Client: The target is a bacterial HicB-like antitoxin domain-containing protein.

Target sequence: MKHYHINIFYSQEDEGYIADIPDLKYCSGFGLTEEEALQEVLKAKTAWLEAAEIEGKPIPEPRYKPVIYQIAS

Starting antibody Fv: VH: QVQLVQSGAEVKKPGASVKVSCKASGYIFTGSTIHWVRQAPGQGLEWMGYISPGYGLTSYHQNFKDRVTMTRDTSISTAYMELSRLRSDDTAVYYCAREGYLDITPTGLDIWGQGTTVTVSS VL: DIVMSQSPSSLSASVGDRVTITCKSSQSVYFRKNKKNYLAWYQQKPGKSPKLLIYWASTRASGVPDRFSGSGSGTDFTLTISSLQPEDFATYYCQQHKVGATFGQGTKLEIK

Backbone model:
Amino acid sequence: MKHYHINIFYSQEDEGYIADIPDLKYCSGFGLTEEEALQEVLKAKTAWLEAAEIEGKPIPEPRYKPVIYQIAS
Amino acid sequence: QVQLVQSGAEVKKPGASVKVSCKASGYIFTGSTIHWVRQAPGQGLEWMGYISPGYGLTSYHQNFKDRVTMTRDTSISTAYMELSRLRSDDTAVYYCAREGYLDITPTGLDIWGQGTTVTVSS
Amino acid sequence: DIVMSQSPSSLSASVGDRVTITCKSSQSVYFRKNKKNYLAWYQQKPGKSPKLLIYWASTRASGVPDRFSGSGSGTDFTLTISSLQPEDFATYYCQQHKVGATFGQGTKLEIK
């Protein structure tokens, strides 16, 4: 099981919360609460991974770390 | 070839429960969210909630959250919606529908089951 | 909930007419991160399941004739049928899917 980092933040432009998985390009979810945004990005993650499998595209490794916790590999 | 096939019509008395099944075929069941939508006779479409089969995540509309339970069995690619404490105004056609995706962005409900008529009468 | 208001509730038209149905949301259904309006249109004939016509406000679903078009952004959306055919008499629903899902109340299109 791959463990991807998830960012959750408030967007003034969307007037709600965005959850985003940086290692999965364009994999985002929206909600009026942090919990709803998280639920939506988990839905999007499932769809993202299935689409990549169907198209035969490689699954990205979970490499993203927040700046404060990044470790040289 | 992608389809959702629902269980047959049901007649129930007030106070009972009903559990409707929705069997998916022709796509990877765990990759797409299943929504439940009902339609009372002569009325519009009413969204009840969804289940994401991969994680078993659910979201219920406020009007149903105290009476509805959505589940799935991934081994047989089947989603379920159970509505309890039935009333006569729960008489409706109940649909399951798949959330479609294109370029990892949801498109709406692209595949619908045939509907299950639930009649609640004394 | 994001409330979806359709107008009109019903209309009568003749084959060949151009018809317009509007849908207004109580808040924006545009998701800036994905650059899409999470707005869909459905057609439903009596006794049948709904059928997806338009998604992302303006993209026709597969197999939907060119006479169906969608437009709008944010909160104001329009479904247009450019030349009405006999098979187009049905009820039409808009739906947002940015926050849960909410359907408009429907627009019944009847033959004049």
């Amino acid at each position: 099981m791959k463990h991807y980092h998830i960012n959750i933040f408030y967007s003034q432009e969307d007037e709600g919360y965005i959850a985003d998985i940086p290692d999965l390009k364009y994999c985002s979810g929206f909600g009026l609460t942090e919990e709803e945004a998280l639920q939506e990005v988990l839905k999007a993650k499932t769809a993202w991974l299935e689409a990549a499998e169907i198209e035969g595209k490689p699954i990205p490794e979970p490499r993203y770390k927040p700046v404060i916790y990044q470790i040289a590999s | 070839q992608v389809q959702l096939v629902q269980s047959g019509a049901e007649v129930k008395k007030p106070g009972a429960s009903v559990k409707v099944s929705c069997k998916a075929s022709g796509y990877i069941f765990t990759g797409s969210t299943i929504h439940w939508v009902r339609q009372a006779p002569g009325q519009g479409l009413e969204w009840m909630g969804y289940i994401s089969p991969g994680y078993g995540l659910t979201s219920y509309h406020q009007n149903f959250k105290d009476r509805v339970t959505m589940t799935r069995d991934t081994s047989i690619s089947t989603a379920y919606m159970e509505l309890s404490r039935l009333r006569s105004d729960d008489t409706a056609v109940y649909y399951c529908a798949r959330e479609g995706y294109l370029d990892i962005t949801p498109t709406g409900l692209d595949i619908w089951g045939q509907g299950t008529t639930v009649t609640v009468s004394s | 909930d994001i409330v979806m208001s359709q107008s009109p509730s019903s209309l009568s038209a003749s084959v060949g007419d151009r018809v317009t149905i509007t849908c207004k949301s109580s808040q924006s259904v545009y998701f800036r991160k994905n650059k899409k309006n999470y707005l869909a249109w459905y057609q439903q004939k009596p006794g049948k399941s709904p059928k997806l016509l338009i998604y992302w406000a303006s993209t026709r679903a597969s197999g939907v004739p060119d006479r169906f078009s969608g437009s709008g952004s944010g909160t104001d959306f329009t479904l247009t049928i450019s030349s009405l055919q006999p098979e187009d008499f049905a009820t039409y629903y808009c739906q947002q899917h940015k926050v849960g899902a909410t359907f408009g109340q429907g627009t019944k299109l009847e033959i004049k």

Consultant: All structures and binding outcomes here are computed, not measured.

Client: Numbering each chain sequentially, does replacing heavy Ile28 to Thr and heavy Ser52 to Gln hurt or help binding?

Consultant: It is predicted to help, and this mutant becomes the baseline. Heavy Thr28 keeps isoleucine's contact with target Glu50 and adds a hydrogen bond. Where serine only grazed target Lys43, the longer glutamine rests against it and hydrogen-bonds to target Thr46. Either replacement could be responsible.

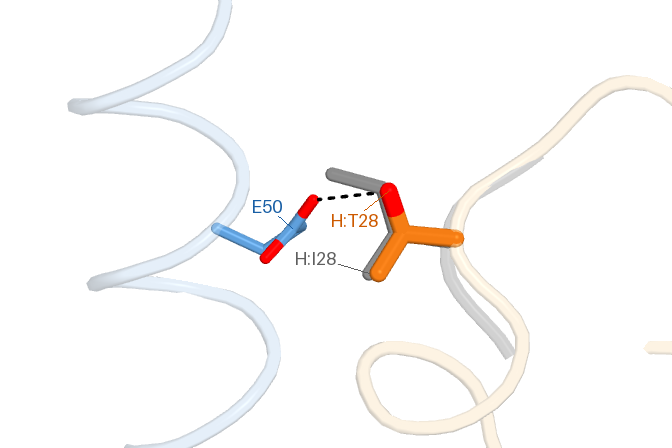
Heavy Ile28 to Thr beside target Glu50, with the old side chain gray, the new one orange and the target blue. Each close-up shows one of several predicted models, with close polar atoms joined by dashes; some don't hold up in repeat predictions, and the text doesn't count them.

Client: What happens with heavy Tyr50 to Leu and heavy Tyr55 to Gln?

Consultant: Predicted binding deteriorates sharply. Heavy Tyr50 hydrogen-bonded to target Gln39 and Glu40, heavy Tyr55 to target Lys45, and both rings lay along that helix. The mutant cannot be placed reliably, so blaming those contacts is an inference.

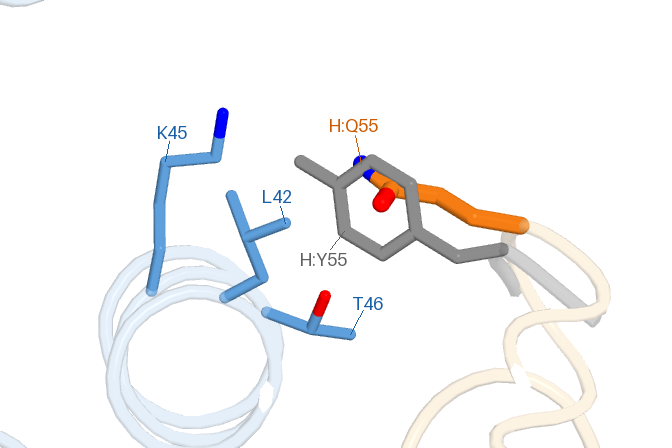
Heavy Tyr55 to Gln, with target Leu42, Lys45 and Thr46.

Client: Judge heavy Gly31 to Tyr with light Arg32 to Ser: does binding drop?

Consultant: No, it climbs in the prediction, and both join the baseline. Unlike glycine, heavy Tyr31 leans on target Glu50 and hydrogen-bonds to target Glu53 and, through its backbone, Thr46. Light Ser32 trades arginine's salt bridge with target Glu13 for another hydrogen bond to target Asp14. Together these apparently outweigh heavy Thr28 losing target Glu50.

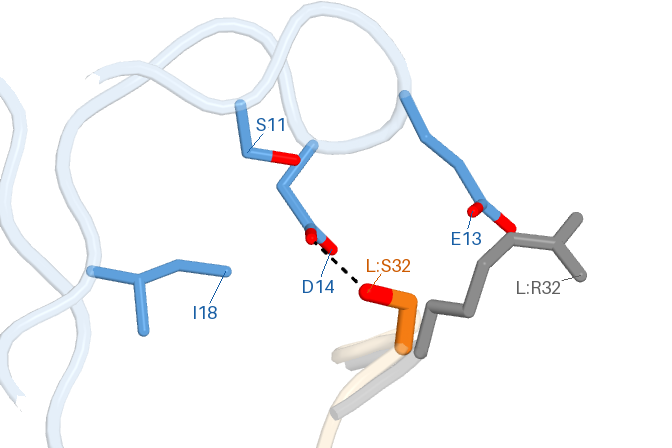
Light Arg32 to Ser, with target Glu13 and Asp14.

Client: Would heavy Glu99 to Tyr be a gain or a loss?

Consultant: A large predicted loss. Glutamate forms a salt bridge with target Lys43. Tyrosine still touches that lysine, but a neutral ring seems a poor substitute for the opposite charge.

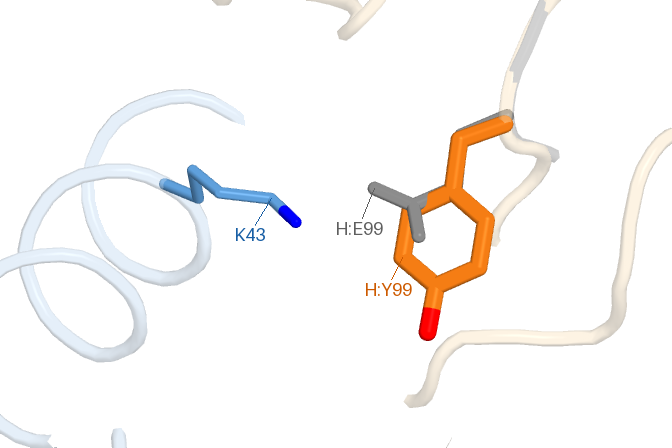
Heavy Glu99 to Tyr, with target Lys43.

Client: How do heavy Thr33 to Glu and light Lys98 to Met change binding?

Consultant: They severely erode modelled binding. Methionine stays against target Phe30 but cannot keep lysine's salt bridge to target Asp14. Heavy Glu33 touches target Lys43 as threonine did, without forming a salt bridge, and heavy Tyr31 and Gln52 lose their hydrogen bonds to target Thr46. The blame may be shared.

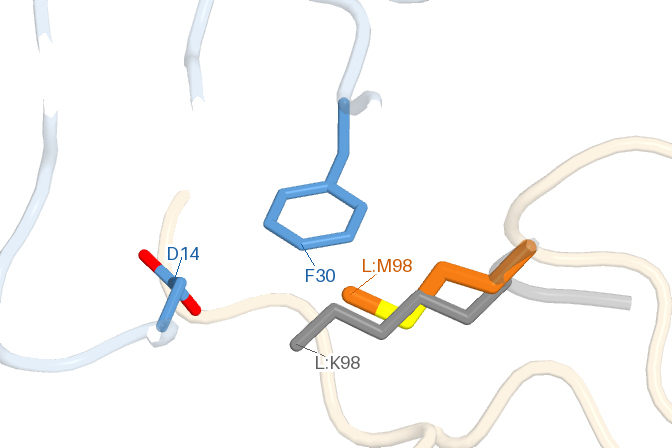
Light Lys98 to Met, with target Asp14 and Phe30.

Client: Does heavy Tyr31 to Gly with light Lys33 to Arg hurt or help?

Consultant: Neither, by prediction, so the baseline stands. Arginine preserves lysine's salt bridge to target Asp20 and its contacts with target Ile18 and Ser28. Glycine gives up the tyrosine's bonds, which suggests they are dispensable, unless arginine compensates.

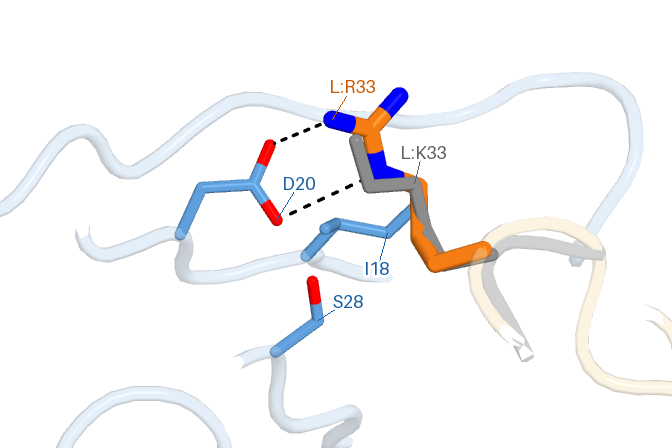
Light Lys33 to Arg, with target Ile18, Asp20 and Ser28.

Client: What happens when the binder carries light Tyr30 to Arg and light Phe31 to Arg?

Consultant: Binding is expected to deteriorate greatly. Light Phe31 covers target Asp14 and the strand residues Ile18, Ser28, Gly29 and Phe30. Arginine there retains only target Phe30, plus a hydrogen bond to Ser28. Light position 30 is peripheral either way, so the lost phenyl ring is the likelier cause.

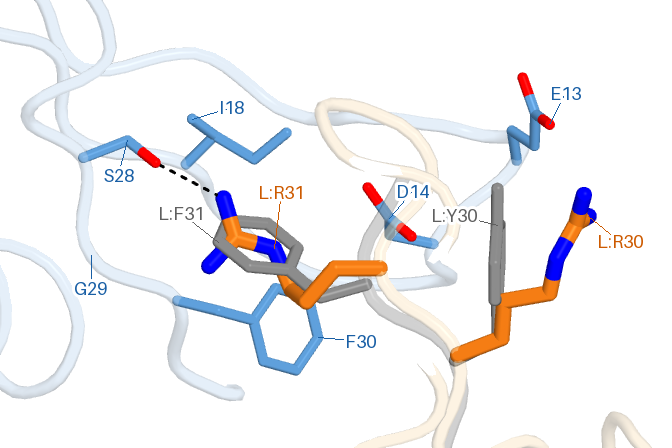
Light Tyr30 to Arg and Phe31 to Arg, with target Asp14, Ile18, Ser28 and Phe30.

Client: Does binding drop with heavy Tyr50 to Phe and light Val99 to Leu?

Consultant: Yes, predicted binding drops. Phenylalanine still meets target Lys43 but lacks the hydroxyl that bonded to target Gln39 and Glu40, and heavy Thr58 also loses its bond to that glutamine. Leucine keeps valine's contacts and adds target Gly31. I suspect the hydroxyl, though the pair doesn't isolate it.

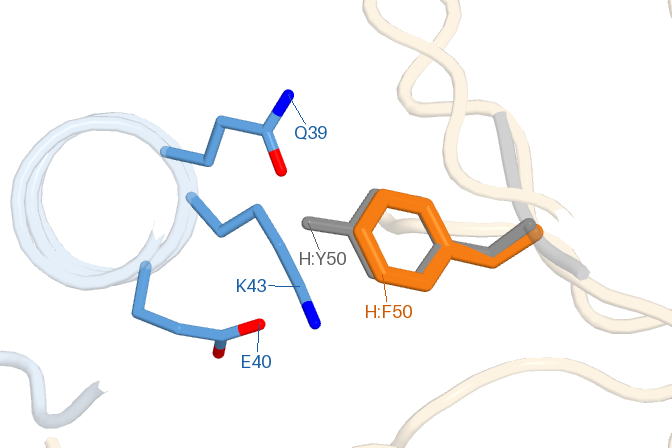
Heavy Tyr50 to Phe, with target Gln39, Glu40 and Lys43.

Client: Is heavy Tyr31 to His with heavy Ile104 to Glu a gain or a loss?

Consultant: Neither one, as computed. Histidine loses the bond to target Glu53 but keeps target Thr46 and Glu50 and adds a backbone bond to target Ala47. Glutamate lies against target Tyr26 and Trp48, much like isoleucine.

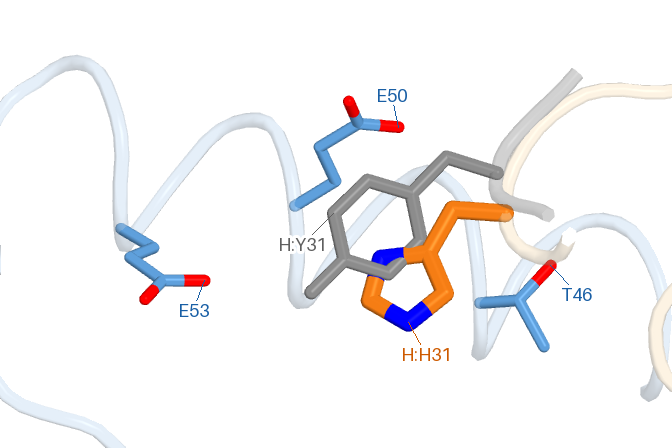
Heavy Tyr31 to His, with target Thr46, Glu50 and Glu53.

Client: Explain briefly how light Lys98 to Tyr changes binding.

Consultant: It erodes predicted binding. Contact with target Phe30 survives, but the salt bridge to target Asp14 goes, as does heavy Thr58's backbone bond to target Gln39. Since this replacement comes alone, it points more directly to a need for the positive charge.

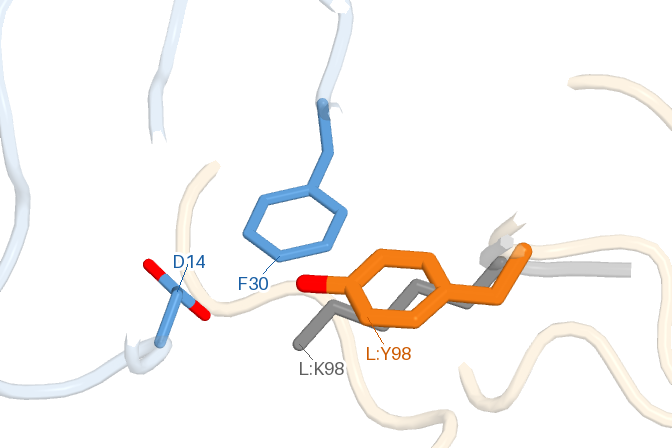
Light Lys98 to Tyr, with target Asp14 and Phe30.

Client: Say whether heavy Ile104 to Gly hurts or helps.

Consultant: It helps in the model and enters the baseline. Isoleucine pressed against target Tyr26 and Trp48, which glycine hardly reaches. Elsewhere, heavy Tyr101 gains contact with target Ala44, and light Lys33 and Lys98 settle against their aspartate partners. Removing bulk from this loop may let the rest seat better.

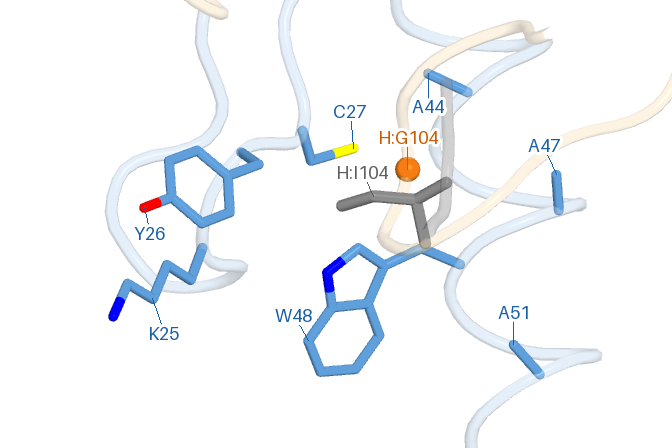
Heavy Ile104 to Gly, with target Tyr26, Ala44 and Trp48.

Client: What happens with heavy His35 to Asp and heavy Gly104 to Ser?

Consultant: Predicted binding stays level, so neither is kept. Serine touches target Cys27 and hydrogen-bonds to target Trp48, suggesting that a small side chain fits. Histidine only brushed target Lys43, and aspartate makes no lasting contact.

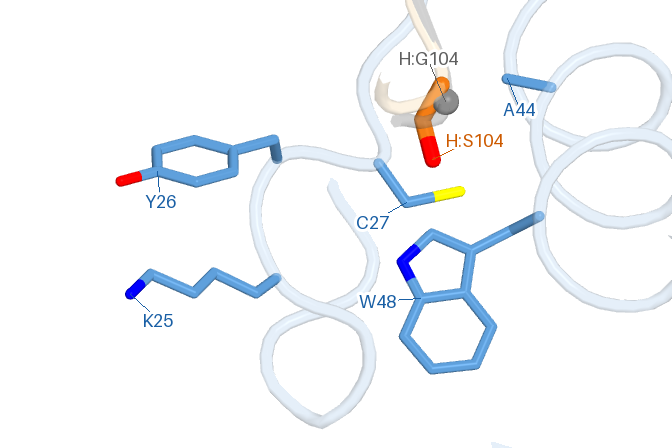
Heavy Gly104 to Ser, with target Tyr26, Cys27 and Trp48.

Client: Judge heavy Ser59 to Asn with light Tyr30 to Phe: does binding drop?

Consultant: No, it is expected to hold steady. Before and after, heavy position 59 merely skims target Gln39, and light position 30 skims target Glu13 and Asp14, so little seems at stake.

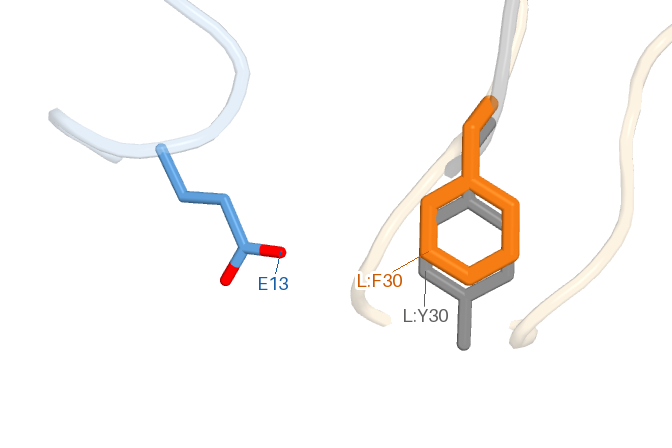
Light Tyr30 to Phe, with target Glu13.

Client: Would heavy Thr58 to Leu with light Asn34 to Tyr be a gain or a loss?

Consultant: Neither is predicted. Heavy position 58 bonds to target Gln39 through its backbone, which leucine preserves. Tyrosine reaches further than asparagine, meeting target Tyr26 and hydrogen-bonding to target Cys27 and Ser28. However, light Phe31 loses target Asp14 and Gly29, perhaps cancelling any benefit.

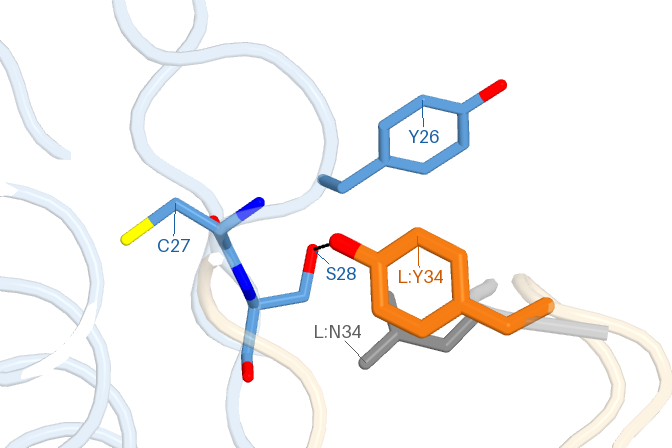
Light Asn34 to Tyr, with target Tyr26, Cys27 and Ser28.

Client: How do heavy Tyr101 to Glu and light Lys98 to Ile change binding?

Consultant: They greatly erode computed binding. The tyrosine spans target Lys43, Ala44 and Ala47, whereas glutamate reaches only Ala47, and its charge probably suits the alanines poorly. Isoleucine keeps target Phe30 but forfeits the salt bridge to target Asp14.

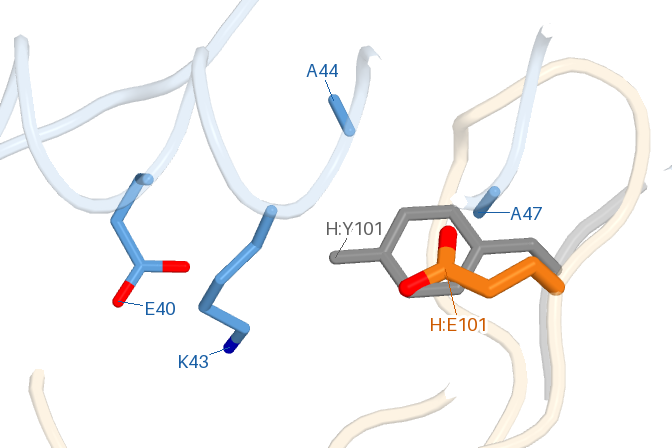
Heavy Tyr101 to Glu, with target Lys43, Ala44 and Ala47.

Client: Does heavy Tyr31 to Gln hurt or help?

Consultant: Neither, in the prediction. Glutamine keeps the backbone bond to target Thr46 and the contact with target Glu50 while losing target Glu53. Heavy Thr28 and Ser32 gain hydrogen bonds to target Glu50, possibly making up the difference.

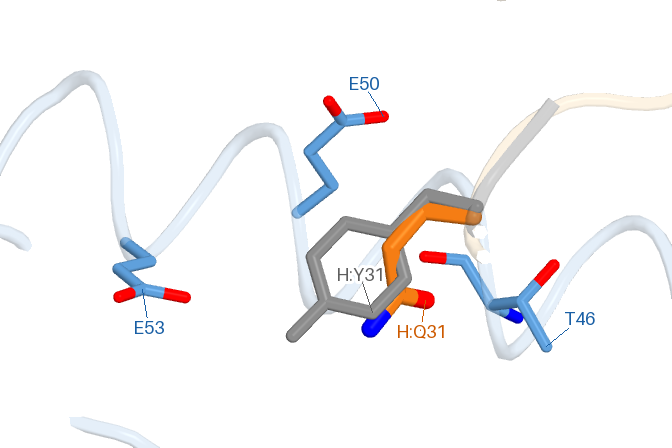
Heavy Tyr31 to Gln, with target Thr46, Glu50 and Glu53.

Client: What happens with heavy Tyr101 to Met and light Lys98 to Val?

Consultant: Modelled binding deteriorates steeply. Methionine retains target Lys43 and Ala47 but misses Ala44, while valine touches target Phe30 and cannot pair with Asp14. Every mutant replacing this lysine fares worse, so the tyrosine's own share is uncertain.

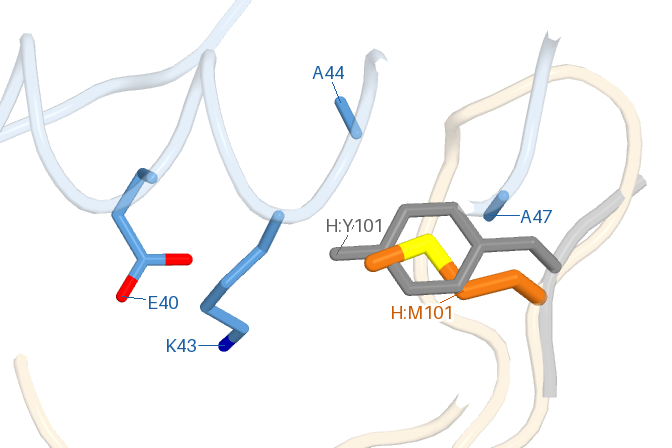
Heavy Tyr101 to Met, with target Lys43, Ala44 and Ala47.

Client: Does binding drop with light Phe31 to Trp and light Asn34 to Asp?

Consultant: Yes, it drops in the model. The larger ring loses phenylalanine's contacts with target Ile18 and Ser28, and light Lys98 loses its salt bridge. Aspartate gives up asparagine's faint touch on target Tyr26 and Ser28. Tryptophan may fit poorly, though the added charge could also matter.

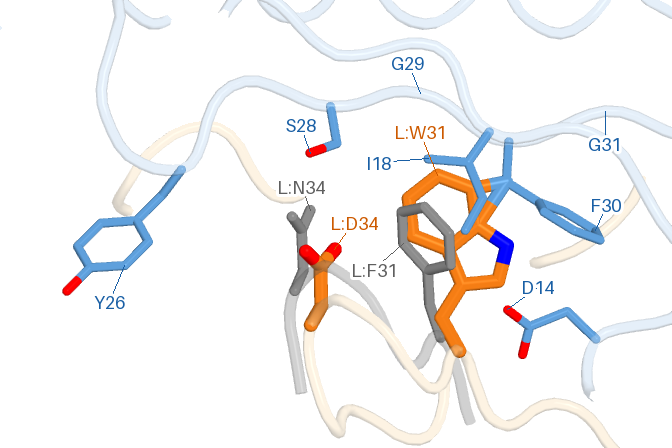
Light Phe31 to Trp and Asn34 to Asp, with target Ile18, Tyr26, Ser28 and Phe30.

Client: Which design ranks highest overall?

Consultant: The baseline carrying heavy Ile28 to Thr, Gly31 to Tyr, Ser52 to Gln and Ile104 to Gly, plus light Arg32 to Ser. Its predicted binding is far better than the start's, and its interface is modelled with confidence.

Sequence: VH: QVQLVQSGAEVKKPGASVKVSCKASGYTFTYSTIHWVRQAPGQGLEWMGYIQPGYGLTSYHQNFKDRVTMTRDTSISTAYMELSRLRSDDTAVYYCAREGYLDGTPTGLDIWGQGTTVTVSS VL: DIVMSQSPSSLSASVGDRVTITCKSSQSVYFSKNKKNYLAWYQQKPGKSPKLLIYWASTRASGVPDRFSGSGSGTDFTLTISSLQPEDFATYYCQQHKVGATFGQGTKLEIK

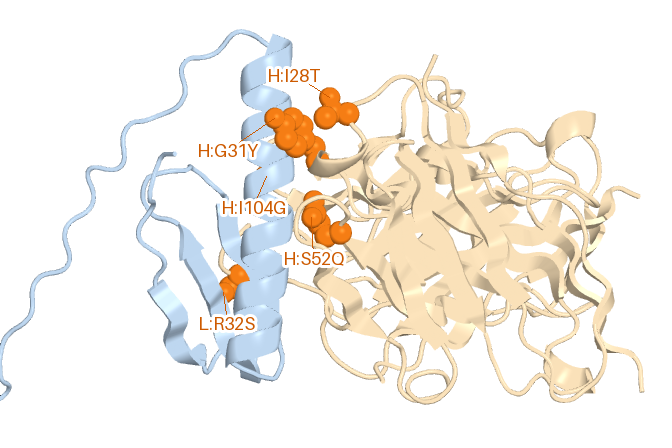
The final complex, target pale blue and binder pale orange, with side chains that differ from the start as orange spheres.

Client: What does this target want from a binder?

Consultant: The predictions favor complementary charges: heavy Glu99 for target Lys43, light Lys98 for target Asp14, and lysine or arginine at light 33 for target Asp20. They also favor light Phe31 on the target's strands and tyrosines at heavy 50, 55 and 101 along its helix, although that evidence comes from paired replacements. Hydrogen-bonding side chains at heavy 52 and light 32 accompany gains. Heavy 104 does best small, while heavy 31 tolerates variety.

They argue against neutralizing those salt bridges, removing heavy Tyr50's hydroxyl, or making light 31 charged or bulkier. Extra contacts alone do not reliably improve predicted binding.